Designing a minibinder against TsaE

The starting design is a 67-residue minibinder that lays two helices against the tRNA threonylcarbamoyladenosine biosynthesis protein TsaE from Selenomonadaceae. Nothing here was measured: both the structures and the outcomes come from computational prediction.

Target sequence: MFKIITNSPEQTSLLGEKIAKLIKDNLVICLEGDLGAGKTLFTQGFCQALNVKETVTSPTFNLMNVYEGDKRIYHFDLYRLENENDLYEIGFYEYTDVEDEIALIEWPDRFIDCMPDDYLHLKIERTSIDSQREITVILHGEKYKNLYEEMKKTCQF

Starting design: GPRDLSPEERRRRLRRIRFPAVLIRLLKLIRQYENAARSGGSPEELRRLAEEIERFARKLARAAAEM

The binder's first helix sets Leu14 and Ile17 against target Tyr93, with Ile17 also reaching target Tyr88, and pairs Arg25 with target Glu94. Its second helix rests Phe56 on target Glu94 and Tyr95. Alongside, binder Arg55, Arg58, Lys59 and Arg62 face an acidic target loop containing Asp97, Glu99, Asp100 and Glu101.

1. Arg18Tyr + Arg55His. Binder Arg18 forms a salt bridge with target Asp97, while binder Arg55 pairs with target Asp100 and Glu101 and lies near target Arg72. The mutant is predicted to bind far more weakly than the start. It cannot be placed reliably on the target, so its contacts are unknown, but removing two positive charges opposite an acidic loop is a plausible cause.

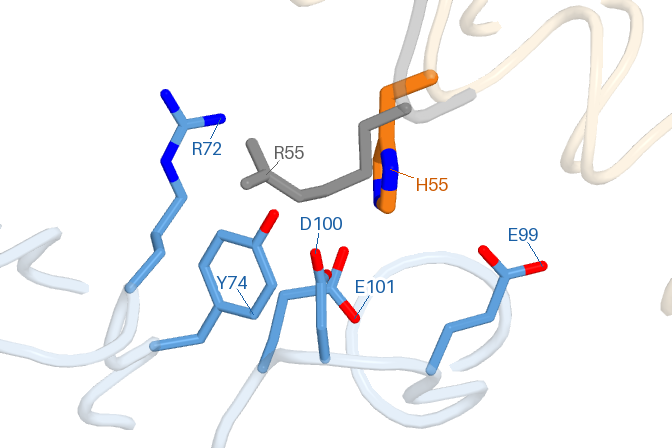
Arg55His beside target Arg72, Tyr74, Glu99, Asp100 and Glu101, with the old side chain gray, the new one orange and target residues blue. These views use one predicted model apiece and draw its polar contacts as dashes; the text goes by what most predictions agree on, which may be fewer bonds.

2. Gly1Ser + Ile24Glu. Neither original residue keeps a steady contact with the target. This mutant is superior by the score and becomes the best design so far. Binder Glu24 hydrogen-bonds to target Tyr88, and binder Ala21 now meets the same tyrosine. Binder Arg10 settles against target Asp113 but loses its bonds to target Met115 and Asp117. Since binder Ser1 stays free, the likelier benefit is a carboxylate partner for the tyrosine's hydroxyl group.

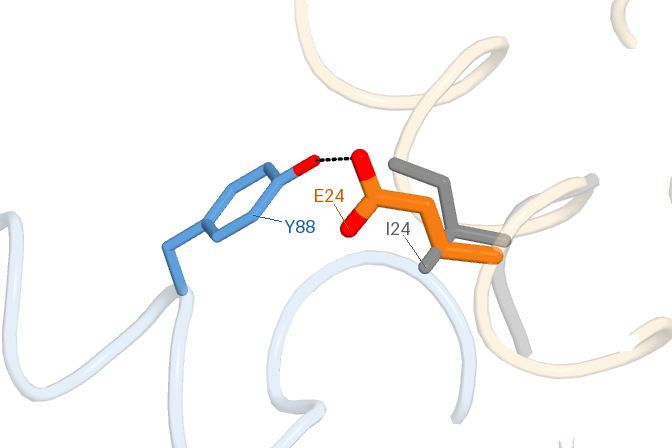
Ile24Glu beside target Tyr88.

3. Phe56Trp + Arg62Tyr. Binder Phe56 lies against target Glu94 and Tyr95. Binder Arg62 pairs with target Asp97 and Glu99 and hydrogen-bonds to the backbone of the former. By the score, the result is far inferior, and no dependable bound structure emerges. The larger ring may not fit, and tyrosine cannot replace arginine's charge, so either change could be responsible.

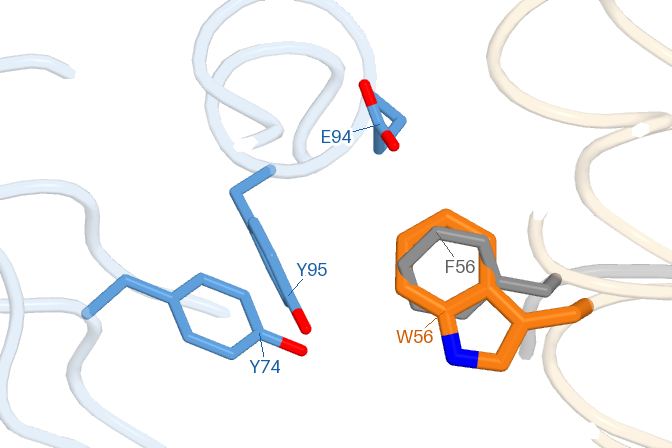
Phe56Trp with target Tyr74, Glu94 and Tyr95.

4. Pro20Val + Glu52Trp. Binder Pro20 grazes target Tyr88, and binder Glu52 forms a salt bridge with target Arg72. The mutant is predicted to bind more tightly, and both changes are kept. Binder Trp52 spreads over target Arg72, Tyr74 and Tyr95, while binder Glu51 takes over the salt bridge. Binder Val20 adds no contact, but removing a proline may steady the helix, so the credit cannot go to the tryptophan alone.

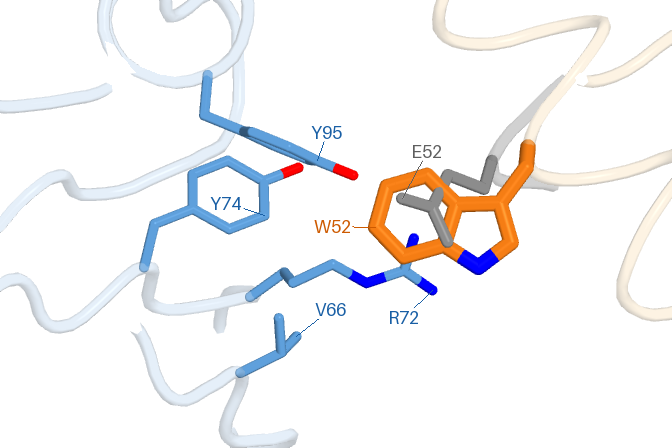
Glu52Trp with target Val66, Arg72, Tyr74 and Tyr95.

5. Leu14Glu + Arg25Phe. Binder Leu14 touches target Cys114, and binder Arg25 lies along target Glu94 in a salt bridge. Predicted binding is far weaker, with no trustworthy placement on the target. The mutant puts a charge in a nonpolar contact and removes a charge pair, and both probably suit this acidic surface poorly.

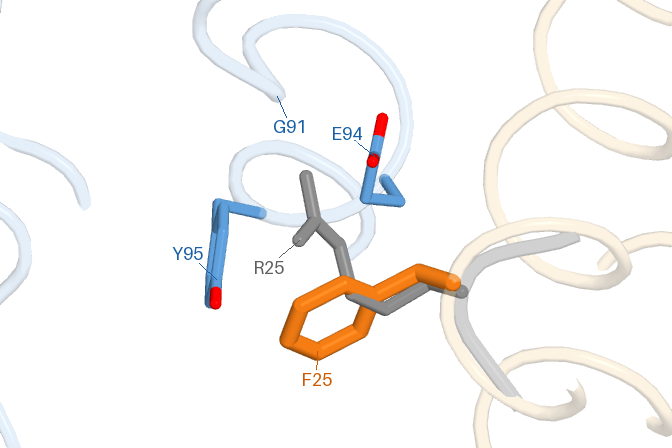
Arg25Phe, overlaid on the earlier design's pose, with target Gly91, Glu94 and Tyr95.

6. Val22Thr + Leu29Phe. Binder Val22 rests on target Glu94, whereas binder Leu29 has no lasting contact. The pair proves superior by the score and is carried forward. Binder Thr22 only brushes target Glu94, binder Phe29 just reaches target Tyr95, and binder Glu24 now lies against target Tyr88. These light contacts do not clearly explain the gain.

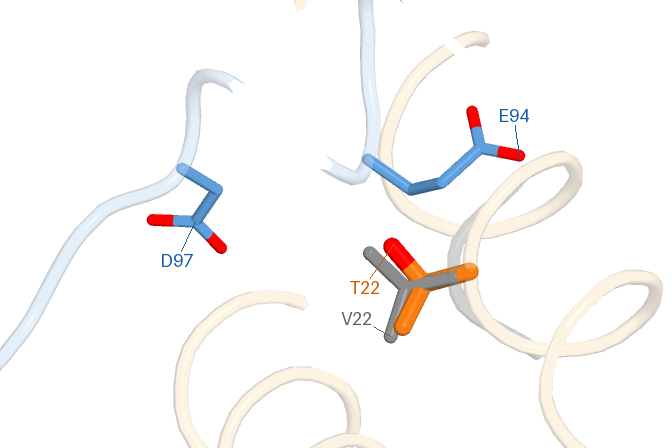
Val22Thr near target Glu94 and Asp97.

7. Ala37Arg + Ile53Val. Neither binder position has a steady partner on the target. The score is essentially unchanged, and the best design so far stands. The new side chains make no lasting contacts either, which probably explains the tolerance.

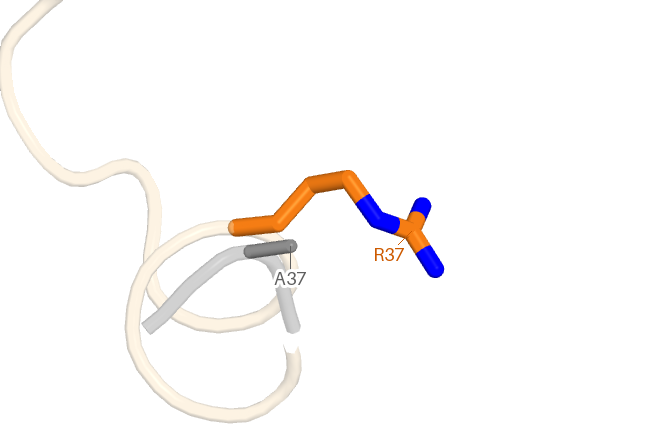
Ala37Arg, with no target residue near enough to draw.

8. Arg58Gln + Ala63Asp. Binder Arg58 pairs with target Glu99 and Asp100, and binder Ala63 lightly touches target Asp97. This mutant is predicted to bind more weakly. Binder Gln58 loses both salt bridges, and binder Asp63 sits close to target Asp97, although binder Arg18 regains its bridge to that residue. Repulsion between the aspartates is a likely cost, and the lost bridges need not be the cause.

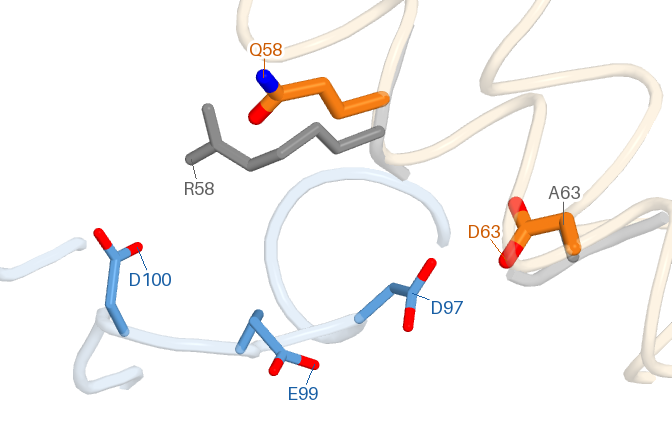
Arg58Gln + Ala63Asp facing target Asp97, Glu99 and Asp100.

9. Pro2Leu + Trp52Glu. Binder Pro2 skims target Glu84, while binder Trp52 covers target Val66, Arg72, Tyr74 and Tyr95. Predicted binding stays about the same, and neither change is kept. Binder Glu52 replaces Glu51 as the partner of target Arg72, and binder Leu2 meets target Glu84 and Cys114. Either these gains offset the lost ring, or the tryptophan matters less than its broad contact suggests.

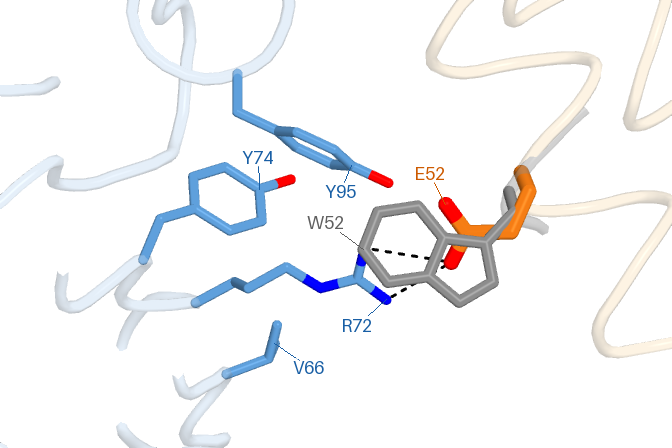
Trp52Glu with target Val66, Arg72, Tyr74 and Tyr95.

10. Arg3Ser + Glu51Asp. Binder Arg3 makes glancing contact with target Asp113, and binder Glu51 pairs with target Arg72. By the score, the mutant is about level with the best design so far, which stays. Binder Ser3 has no steady contact, but the shorter Asp51 keeps the salt bridge, suggesting that either acid serves here.

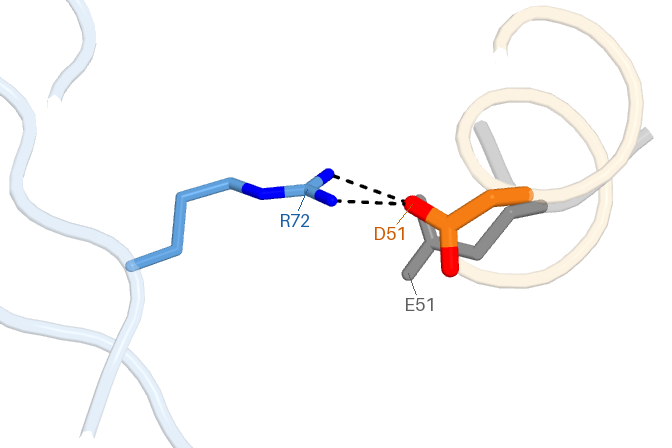
Glu51Asp beside target Arg72.

11. Trp52Glu + Glu66Lys. Binder Trp52 covers the patch around target Tyr74, and binder Glu66 lies near the like charge of target Asp97. There is no appreciable change in predicted binding, so the mutant is set aside. Binder Glu52 pairs with target Arg72, and binder Lys66 with target Asp97. The charge reversal may compensate for lost packing, but the tryptophan again appears replaceable.

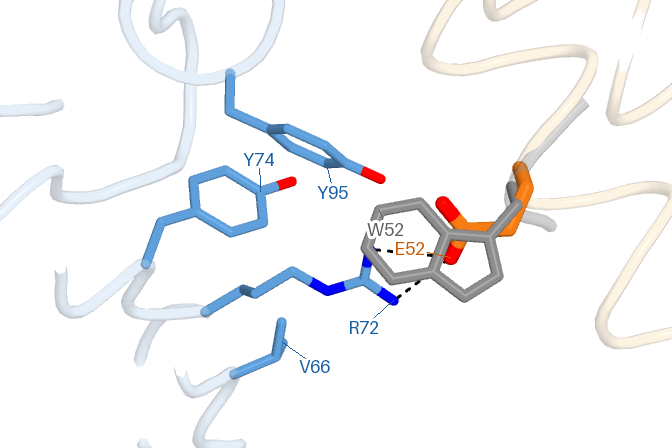
Trp52Glu facing target Val66, Arg72, Tyr74 and Tyr95.

12. Leu14Thr + Arg58Lys. Binder Leu14 sits on target Tyr93 and Cys114, and binder Arg58 bridges target Glu99 and Asp100. The score hardly moves, and the changes are not adopted. Binder Thr14 only grazes target Tyr93, and binder Lys58 has no steady partner. The lost contacts therefore seem dispensable, which points toward Ala63Asp as the liability in mutant 8, although lysine, unlike glutamine, preserves the positive charge.

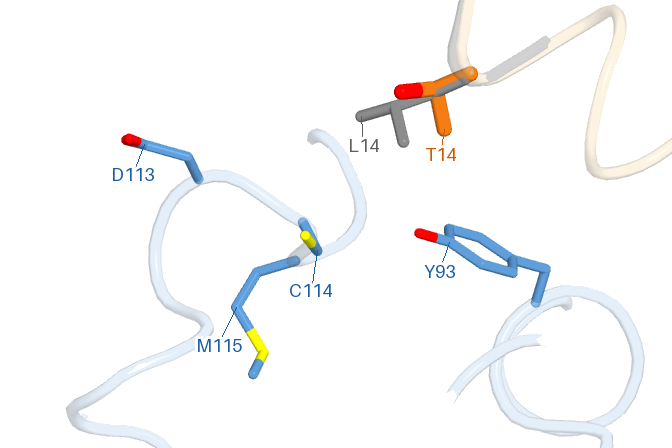
Leu14Thr with target Tyr93, Asp113, Cys114 and Met115.

13. Arg25Ser + Ala63His. Binder Arg25 pairs with target Glu94, and binder Ala63 just reaches target Asp97. The mutant is far inferior by the score. Yet both new residues form hydrogen bonds, binder Ser25 to target Glu94 and binder His63 to target Asp97. A neutral hydrogen bond may be a poor substitute for the salt bridge, also removed in mutant 5, or position 63 may need a small side chain.

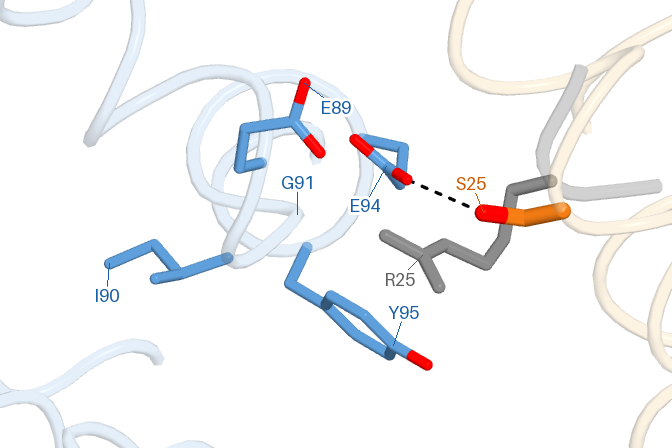
Arg25Ser with target Glu89, Ile90, Gly91, Glu94 and Tyr95.

14. Thr22Ser + Arg62Trp. Binder Thr22 brushes target Glu94, while binder Arg62 holds target Asp97 and Glu99 through salt bridges and a backbone hydrogen bond. The prediction is for much weaker binding. Binder Ser22 keeps the light touch, but binder Trp62 makes no steady contact. Loss of the arginine is the likelier cause, consistent with mutant 3.

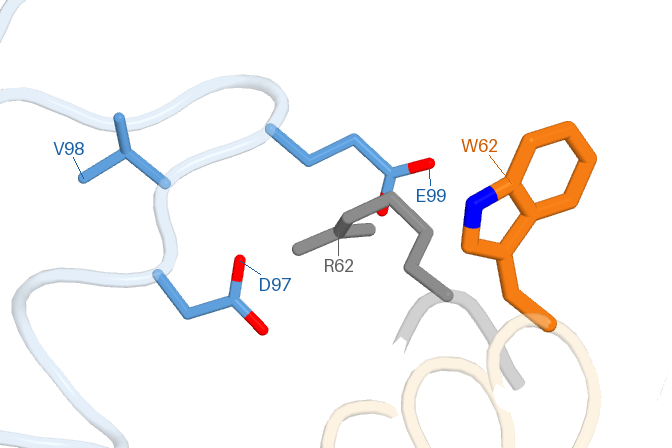
Arg62Trp near target Asp97, Val98 and Glu99.

15. Arg10Tyr + Ala21Tyr. In the best design so far, binder Arg10 hydrogen-bonds to the backbone of target Asp113 and Met115 and pairs with target Asp117. Binder Ala21 fits against target Tyr88 and Glu94. This combination is far inferior by the score, and its position on the target is uncertain. Tyrosine probably cannot reproduce the arginine's network, and a ring may crowd the space that alanine fills.

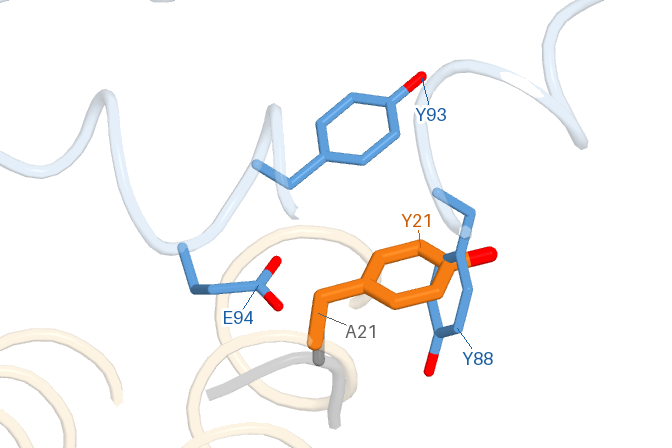
Ala21Tyr, overlaid on the earlier design's pose, with target Tyr88, Tyr93 and Glu94.

16. Ile17Thr + Phe56Tyr. Binder Ile17 contacts target Tyr88 and Tyr93, and binder Phe56 contacts target Glu94 and Tyr95. The mutant is predicted to bind far more weakly and yields no reliable complex. Each change brings a hydroxyl group into a packed site, where burial without a partner may be costly, but their effects cannot be separated.

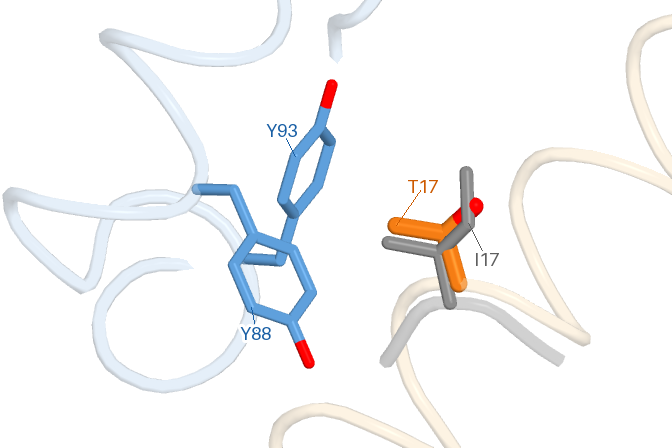
Ile17Thr with target Tyr88 and Tyr93.

The best design overall is mutant 6, which carries Gly1Ser + Pro20Val + Val22Thr + Ile24Glu + Leu29Phe + Glu52Trp. It is far superior to the start by the score, and its interface is predicted with confidence.

Final design: SPRDLSPEERRRRLRRIRFVATLERLLKFIRQYENAARSGGSPEELRRLAEWIERFARKLARAAAEM

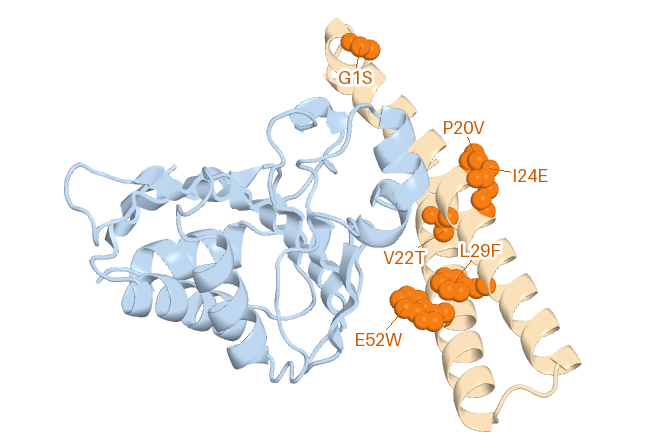
The final complex, with the target pale blue, the binder pale orange and the side chains that differ from the start as orange spheres.

The predictions favor a binder with a close-fitting nonpolar center flanked by positive charges, though each position's role is inferred from paired changes. At the center, they favor binder Ile17, a small Ala21 and Phe56 against target Tyr88, Tyr93, Glu94 and Tyr95. Around it, the best-supported charges are binder Arg25, facing target Glu94, and binder Arg62, facing target Asp97 and Glu99. Binder Arg10, Arg18 and Arg55 also appear worth keeping.

Predicted gains accompany a glutamate at binder position 24 for target Tyr88, valine at 20 together with tryptophan at 52, and threonine at 22 together with phenylalanine at 29. There is latitude for threonine at binder position 14, aspartate at 51, glutamate at 52 and lysine at 58. The predictions argue against trading the key arginines for neutral residues, adding bulk or hydroxyl groups at the center, and placing an acidic or large side chain at binder position 63 beside target Asp97.